User: An exposed tyrosine sits among leucines and charged side chains on a helix of the flagellar protein FliJ from Bacillaceae. I have an 83-residue minibinder aimed at that face.

Target: MAFHYSLQKVMEHKDREKSEAEKQYSDAIDQFETVATKLYETLKQKEDLQQRQVDQIGKGLPIAEIQHHEKLLTYLQKEIDSLQWQTQRARKMMTDKERLLVSKSIDVKKYERMKDIKYEEYKEQEKQEETKFLDEISVQQFVRR

Starting binder: SEIAELLPLLILLARLRRREVRKEIDVDDDDDDGDEEVEEIEEERSSVKERAKKLIRELIDDNGGGNGSTRVALEQVEDFFDP

Here is the predicted structure of the unmutated complex.
């Protein structure tokens, strides 16, 4: 092999770290979508129940039915509060994993640039050794006359 | 309904941000076509972001700017756009 990059194994390790960060970022986004969708559905459930209660009050519901609806609305509000907190946490996780992924991507690009620089140095060294060899042959031919 | 109307925009923004980040990471410094794709995604995301910020301000104004957990949730969503 003509060219050897001494940091190749380090670059491969950074590639694996980047791939792991990509998965963590994708998982964090999936989790956000899951909890945000659940929050949306629960908010719509509460909204639908409130509308039905308004409609039925106009029709003279028994007090026991009103108390049952109030208990259910209280339950849904507790679920909404929990899901809001879960959504906030999931958002922070997305931001953290995005920063991690960007950082790992920069690491990979840094080692790729270093490899490119070393390859250009290798090519220039080969060109200089070829020129030196040809010059030595020319000198030998001159001495023999 | 207020927060419920906002949540699909937030999911869309998260999906657009995922695409933007993926394209930025895959862009080679020598690949001008990749840079154009990232710019197009950024423009789309910026447009959706402006719509979401307008809706957030309207929701905060409609709720009197201080309705407990709703205001906290909306403020945290607004921070999502400018971390």
């Amino acid at each position: 092999m003509a060219f050897h990059y001494s940091l190749q194994k380090v670059m491969e390790h950074k590639d694996r770290e980047k791939s792991e960060a990509e998965k963590q970022y994708s998982d964090a986004i999936d989790q956000f979508e899951t909890v945000a969708t659940k929050l949306y559905e629960t908010l719509k459930q509460k909204e639908d129940l409130q509308q039905r209660q308004v409609d039925q009050i106009g029709k003279g519901l028994p007090i026991a039915e009103i108390q049952h609806h109030e208990k259910l609305l209280t339950y849904l509000q507790k679920e909404i509060d929990s899901l809001q907190w879960q959504t906030q946490r999931a958002r922070k996780m997305m931001t953290d994993k995005e920063r991690l992924l960007v950082s790992k991507s920069i690491d990979v690009k840094k080692y790729e640039r270093m490899k490119d620089i070393k390859y250009e140095e290798y090519k220039e060294q080969e060109k200089q050794e070829e020129t030196k060899f040809l010059d030595e042959i020319s000198v030998q031919q001159f001495v023999r006359r | 309904s207020e927060i419920a109307e906002l949540l699909p925009l937030l999911i869309l923004l998260a999906r657009l941000r995922r695409r933007e980040v993926r394209k930025e990471i895959d862009v080679d410094d020598d690949d001008d076509d990749g840079d154009e794709e990232v710019e197009e995604i950024e423009e789309e995301r910026s447009s959706v972001k402006e719509r979401a910020k307008k809706l957030i301000r309207e929701l905060i104004d409609d709720n009197g700017g201080g309705n407990g957990s709703t205001r906290v949730a909306l403020e945290q969503v607004e921070d999502f756009f400018d971390p």

How does it sit?

Advisor: Binder helix 1 runs along the target from that tyrosine, Tyr40, past Phe32 to Ser105, while helix 3 lies near the target's Arg91. The structures are models, and calculation rather than experiment decides whether a replacement strengthens, weakens or maintains binding. Each design is compared with the baseline, the best so far.

User: Binder Arg15, in helix 1, forms a salt bridge with target Glu33. What does R15Y do?

Advisor: Computed binding goes down, and the model cannot place the binder reliably. Tyrosine has no positive charge to offer the glutamate, which may be the cost. The starting design remains the baseline.

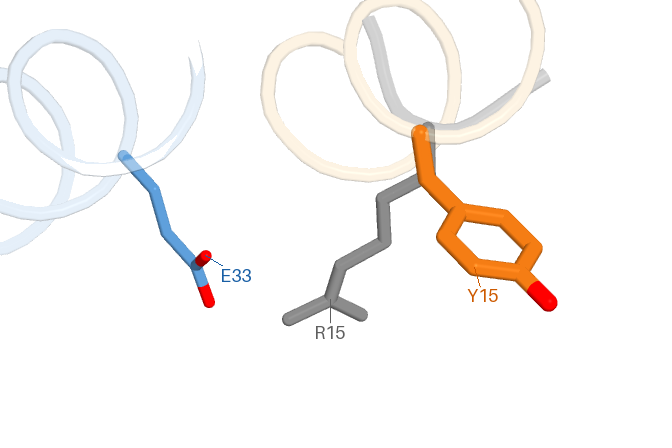
R15Y beside target Glu33, with the old side chain gray, the new one orange and target residues blue. The close-ups each come from a single predicted structure, whose polar contacts are dashed; the text counts only contacts that most of the models share.

User: Binder Asp26, at the end of helix 1, lies near the like charge of target Glu22. What about D26N?

Advisor: Predicted affinity is essentially unchanged. Asn26 only grazes target Lys18. Removing the charge may ease repulsion from Glu22 while giving up attraction to that lysine. The baseline stays.

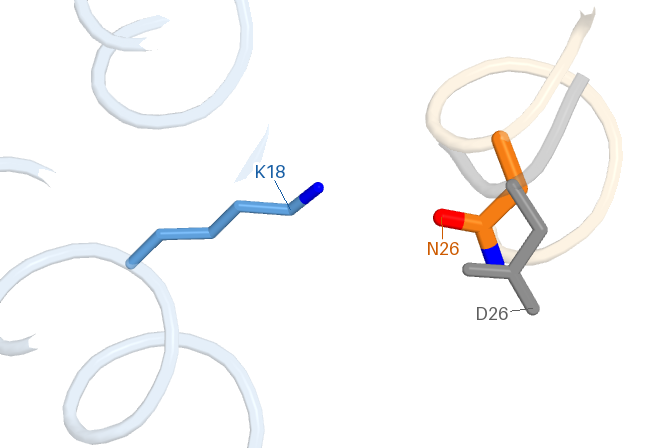
D26N with target Lys18.

User: Leu7 in binder helix 1 rests against target Leu39 and Tyr40. How does L7Q fare?

Advisor: It is strongly favored by the calculation and becomes the baseline. Gln7 lies against the same residues, while binder Ser1 now packs against target Glu47 and binder Glu5 pairs with target Lys44. Glutamine may suit a partly exposed spot by combining a packing surface with a polar tip, though its own contacts hardly explain so large a gain.

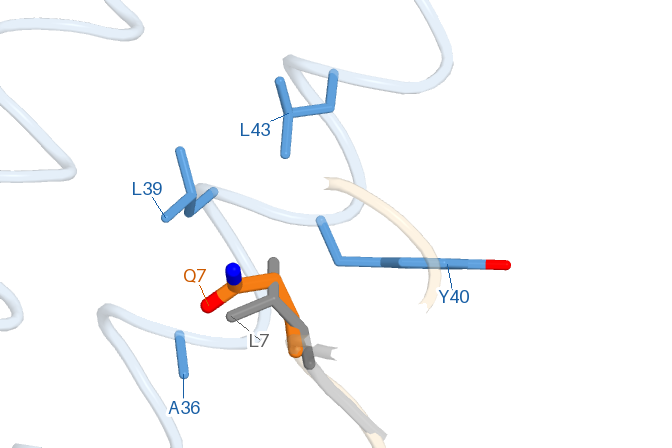
L7Q among target Ala36, Leu39, Tyr40 and Leu43.

User: Binder Ile25, late in helix 1, touches target Lys18, Leu101 and Ser105, with a backbone hydrogen bond to Lys109. Ser69 in helix 3 has no lasting contact. What of I25V with S69N?

Advisor: The pair ranks better, and both are carried forward. Val25 packs against target Leu101 and Ser105 and makes backbone hydrogen bonds to Lys18 and Ser105, while Asn69 brushes Gln84. Binder Val72 and Glu75 also engage target Gln84 and Gln88, respectively. Helix 3 may be better seated, but neither replacement can be credited alone.

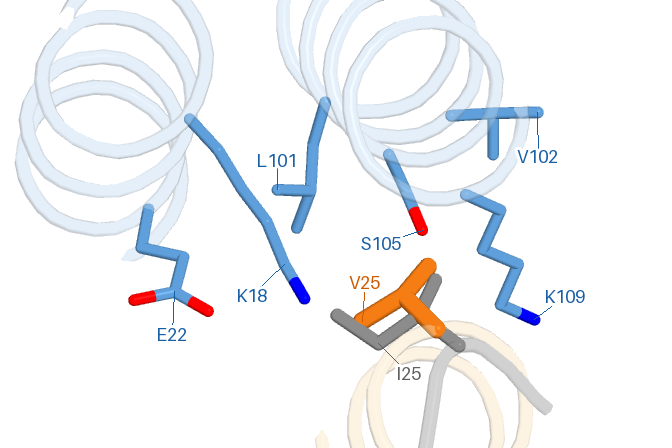
I25V with target Lys18, Leu101, Ser105 and Lys109.

User: Ala4 in binder helix 1 contacts target Tyr40 and Leu43, and Val72 in helix 3 contacts target Gln84. What happens with A4L and V72A?

Advisor: Predicted affinity falls sharply, so the baseline holds. No dependable pose emerges, leaving it unclear whether the added bulk, the trimmed valine or their combination is responsible.

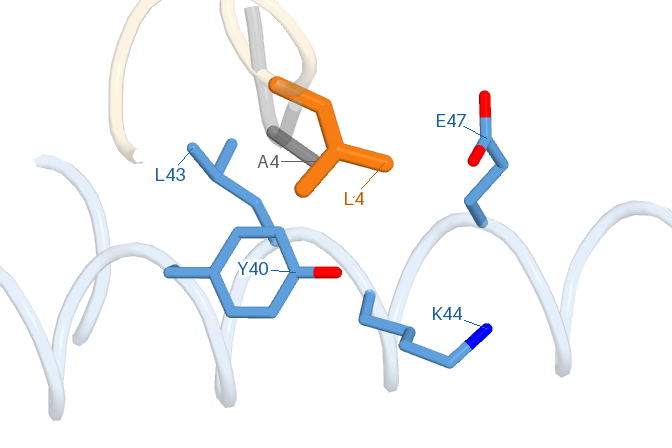
A4L near target Tyr40, Leu43, Lys44 and Glu47.

User: Suppose A4L, at that same Tyr40 and Leu43 patch, comes with P83D. Pro83 ends the binder and has no stable target contact.

Advisor: This design ranks far worse and is dropped, again without a trustworthy placement. Leucine is common to both designs, but it is never tested alone, so it cannot simply be blamed.

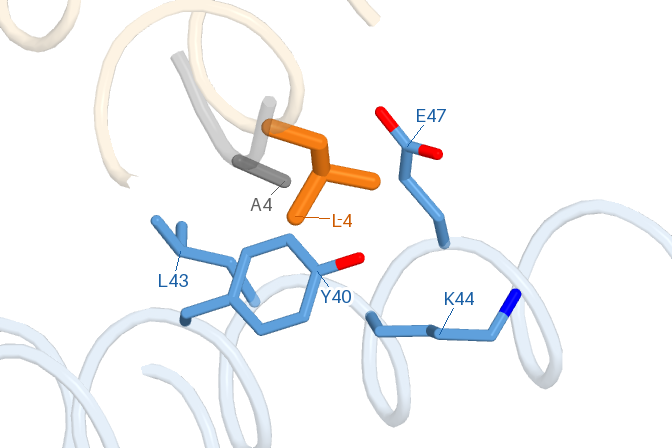
A4L, from the design with P83D, near target Tyr40, Leu43, Lys44 and Glu47.

User: Pro8 in binder helix 1 leans on target Tyr40. And P8Q?

Advisor: It is expected to reduce affinity greatly, and proline stays. Gln8 still touches the tyrosine, but the binder loses Glu5's salt bridge to target Lys44, Leu10's contact with Phe32 and Ile11's packing against Glu33. The rigid proline ring may help set how this part of the helix meets the target.

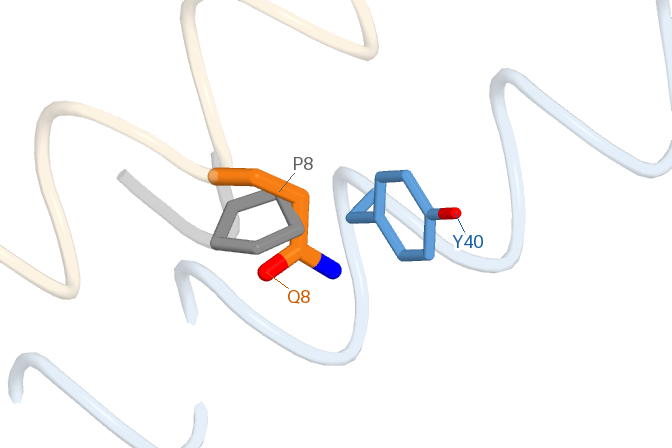
P8Q beside target Tyr40.

User: Binder Glu5, early in helix 1, pairs with target Lys44. What does E5Y give?

Advisor: Computed binding drops steeply, and the pose becomes uncertain. A bulky neutral ring may fit poorly where a carboxylate meets lysine, though there are no reliable contacts to confirm that. The baseline keeps Glu5.

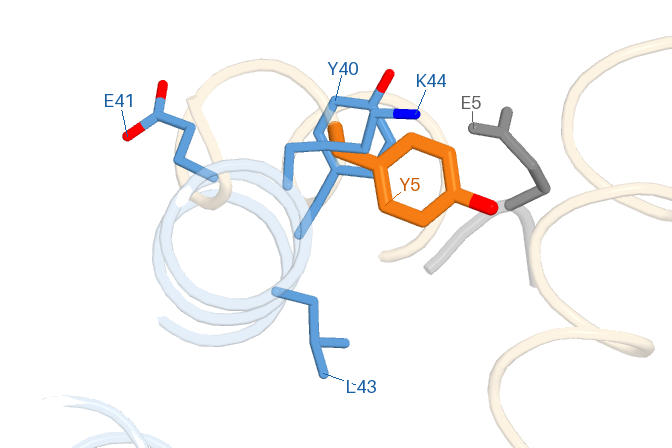
E5Y laid onto the earlier design's pose, near target Tyr40, Glu41, Leu43 and Lys44.

User: What about P8Q and D26N together? Binder Pro8 sits on target Tyr40, and Asp26 now bridges to target Lys18 while remaining near Glu22.

Advisor: The calculation strongly disfavors them, and neither is kept. Asn26 hydrogen-bonds to Lys18, but Gln8 has no persistent contact. Binder Ser1 loses its hydrogen bond to target Glu47, and Ile3 and Ala4 leave Leu43. Given the earlier single replacements, losing proline is the likelier cause.

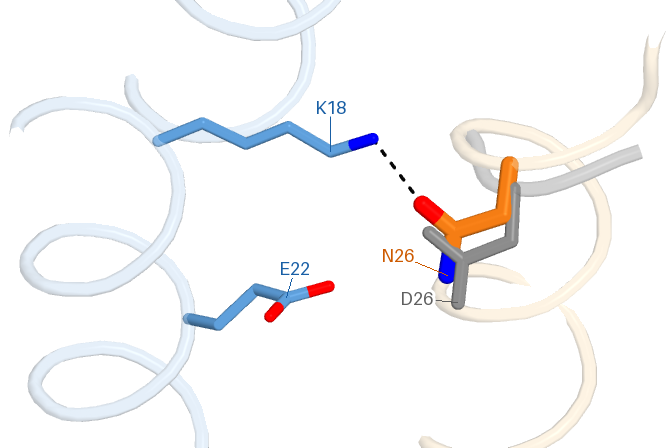
D26N with target Lys18 and Glu22.

User: Consider A4L, R18Y, V27M and I41L. In binder helix 1, Ala4 touches target Tyr40 and Leu43, while Arg18 lies along Tyr25, Ser26 and Ile29 and hydrogen-bonds to Ser26. Binder Val27, in a loop, skims target Lys109, and Ile41 in helix 2 makes no steady contact.

Advisor: Predicted affinity rises, and all four enter the baseline. Leu4 extends its packing to target Lys44, and Tyr18 covers the arginine's patch without the hydrogen bond. Met27 still skims Lys109, and Leu41 stays out of contact. Binder Arg15 gains a salt bridge to target Asp30, while Glu5 loses its own to Lys44. An aromatic ring plausibly suits Tyr25 and Ile29, but the credit cannot be divided. Leucine at position 4 is evidently acceptable in this company.

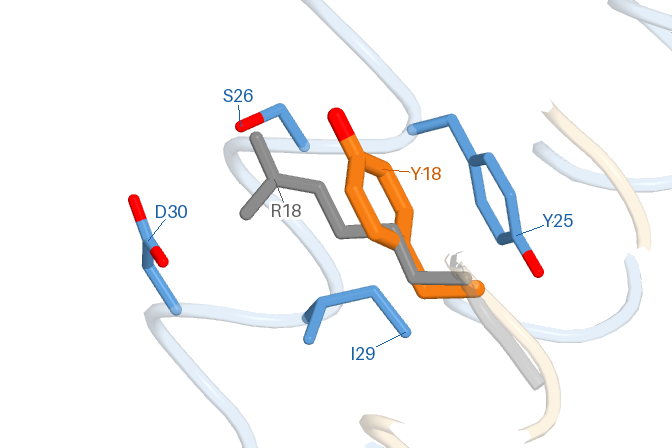
R18Y with target Tyr25, Ser26, Ile29 and Asp30.

User: Glu24, late in binder helix 1, has only glancing contact with target Lys109. What does reversing its charge with E24K do?

Advisor: The design ranks about level, so the baseline stands. Lys24 is just as marginal, suggesting that charge matters little this far out, despite small contact shifts elsewhere.

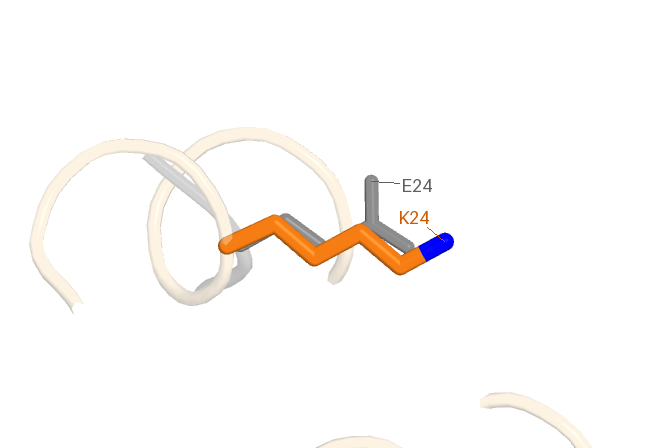
E24K, with no target residue close enough to be drawn.

User: How about A14V, R17K, R22Q and D79N? In binder helix 1, Ala14 touches target Phe32 and Met94, Arg17 pairs with Glu98, and Arg22 lies against Glu22. In helix 3, Asp79 pairs with target Arg91.

Advisor: Computed binding holds roughly steady, and none is adopted. Val14 adds target Ile29, and Lys17 preserves the salt bridge. Gln22 only brushes Glu22 and Leu101, while Asn79 trades its salt bridge for a backbone hydrogen bond to Arg91. Gains and losses may cancel.

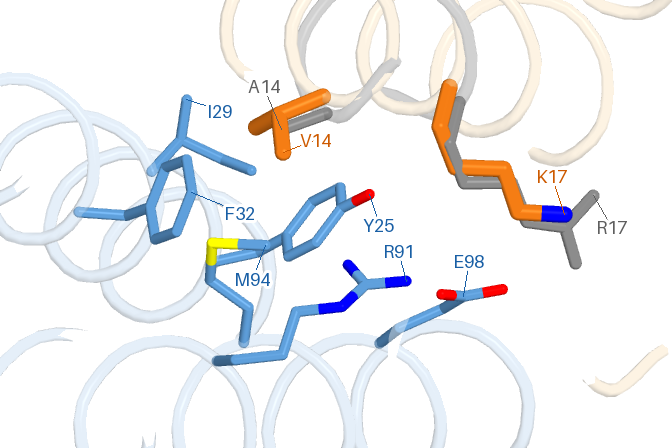
A14V and R17K with target Ile29, Phe32, Met94 and Glu98.

User: And A14W alone, where binder Ala14 faces target Phe32 and Met94?

Advisor: It is expected to enhance affinity and becomes the baseline. Trp14 meets the same residues, probably covering more of their nonpolar surface with its broad ring. Binder Gln7 also gains a hydrogen bond to target Thr37, and binder Leu10 reaches Tyr40, although binder Phe80 leaves Arg91.

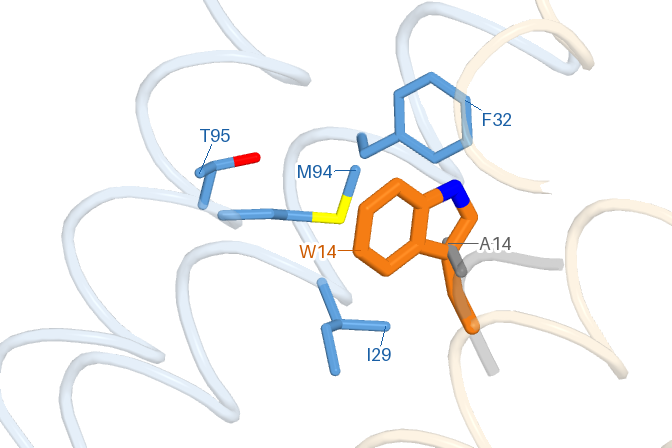
A14W with target Ile29, Phe32, Met94 and Thr95.

User: Take I3L, L4M, L10M and I11S, all in binder helix 1. Ile3 touches target Tyr40 and Leu43; Leu4 touches Tyr40, Glu41 and Lys44; Leu10 touches Phe32 and Tyr40; and Ile11 touches Phe32 and Glu33.

Advisor: Predicted affinity falls a long way, leaving the baseline in place. Leu3 retains only Tyr40, Ser11 only Glu33, and neither methionine holds a contact. Binder Asn69 also loses target Lys46. Thinner packing around the target's aromatic rings is a likely cause, though no single replacement is isolated.

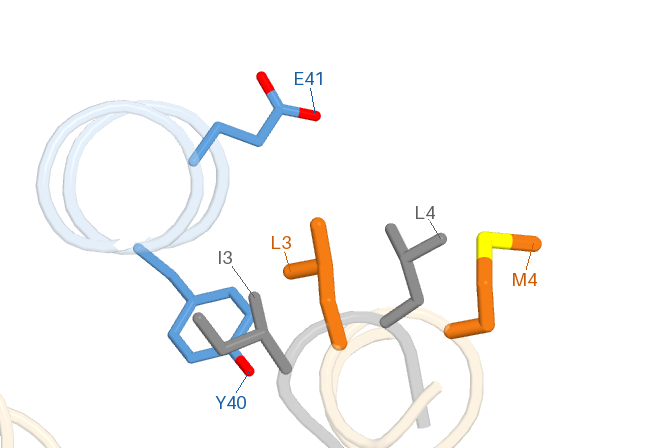
I3L and L4M near target Tyr40 and Glu41, with the old binder laid onto the new pose.

User: What of L4I, L6I, N69K and D79E? In binder helix 1, Leu4 contacts target Tyr40, Glu41 and Lys44, and Leu6 grazes Tyr40. In helix 3, Asn69 packs against target Leu43 and Lys46 and hydrogen-bonds to Lys46 and Gln50, while Asp79 pairs with Arg91.

Advisor: The set ranks much worse and is discarded. Ile4 still packs around Tyr40, Ile6 loses touch, and Glu79 keeps the salt bridge. Lys69 gives up the hydrogen bonds and puts a positive charge beside target Lys46. That repulsion is a plausible cause, but the other replacements may contribute.

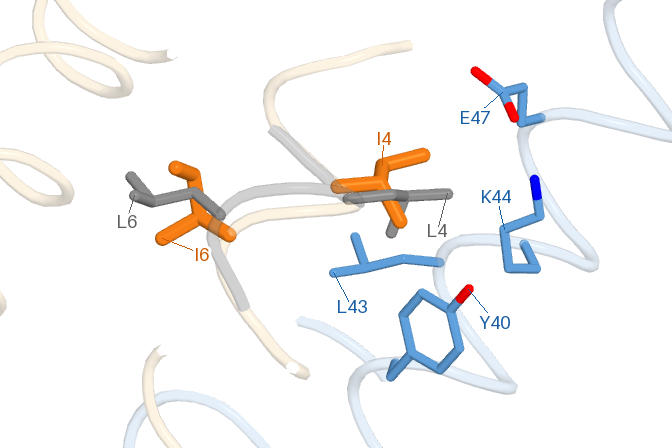
L4I and L6I near target Tyr40, Leu43, Lys44 and Glu47, with the old binder laid onto the new pose.

User: Val72 in binder helix 3 now nestles against target Leu39, Leu43 and Gln84. What does V72A do by itself?

Advisor: It is disfavored by the calculation, so valine stays. Ala72 merely brushes Gln84, and binder Gln76 loses its hydrogen bond to target Thr87. Alanine seems too short to reach the leucines, and it may also have contributed to the earlier drop alongside A4L.

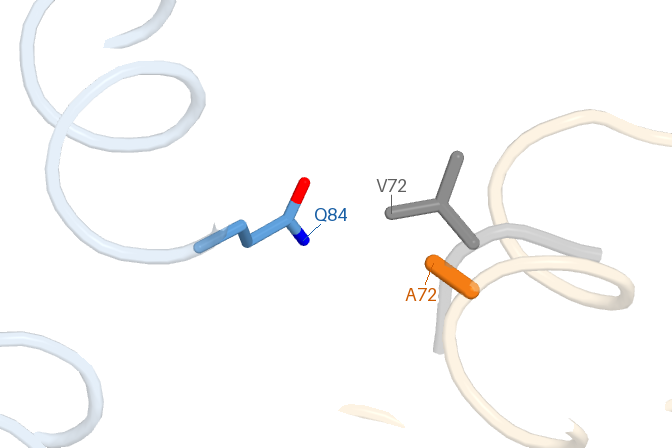
V72A near target Gln84, with the old binder laid onto the new pose.

User: Which design comes out best overall?

Advisor: The one carrying A4L, L7Q, A14W, R18Y, I25V, V27M, I41L and S69N. It ranks far better than the start, with a confidently predicted interface.

Final binder: SEILELQPLLILLWRLRYREVRKEVDMDDDDDDGDEEVEELEEERSSVKERAKKLIRELIDDNGGGNGNTRVALEQVEDFFDP

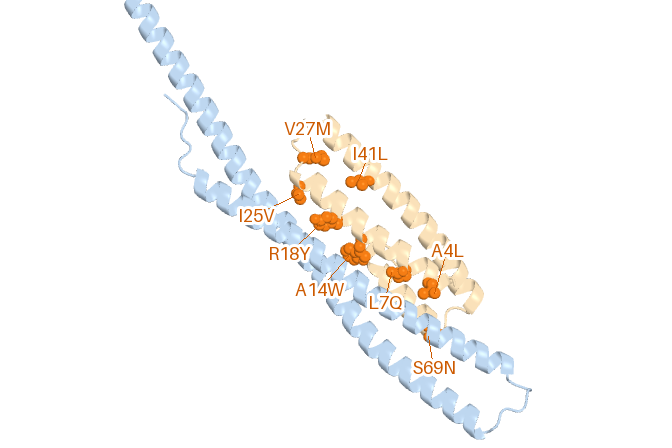
The whole final complex, with the target pale blue, the binder pale orange and side chains that differ from the start as orange spheres.

User: What does this target want from a binder?

Advisor: The predictions favor close packing around target Tyr40 and Phe32, supplied by binder Ile3, Leu4, Leu10 and Ile11. Single replacements give the clearest guidance: glutamine at binder position 7 beside target Thr37 and Tyr40, proline at 8, a large aromatic at 14 against Phe32 and Met94, and valine rather than alanine at 72 against Leu39 and Leu43. Binder Tyr18, Val25 and Asn69 belong to favored combinations, so their individual worth is less certain.

Around that packing, the models place positive binder side chains at 15 and 17 against target Asp30, Glu33 and Glu98, and a negative one at 79 against Arg91. Binder positions 24 and 26 appear tolerant. The predictions argue against tyrosine at 5 or 15 and glutamine at 8 and, more tentatively, against thinning the nonpolar face of helix 1 or placing lysine at 69 beside target Lys46.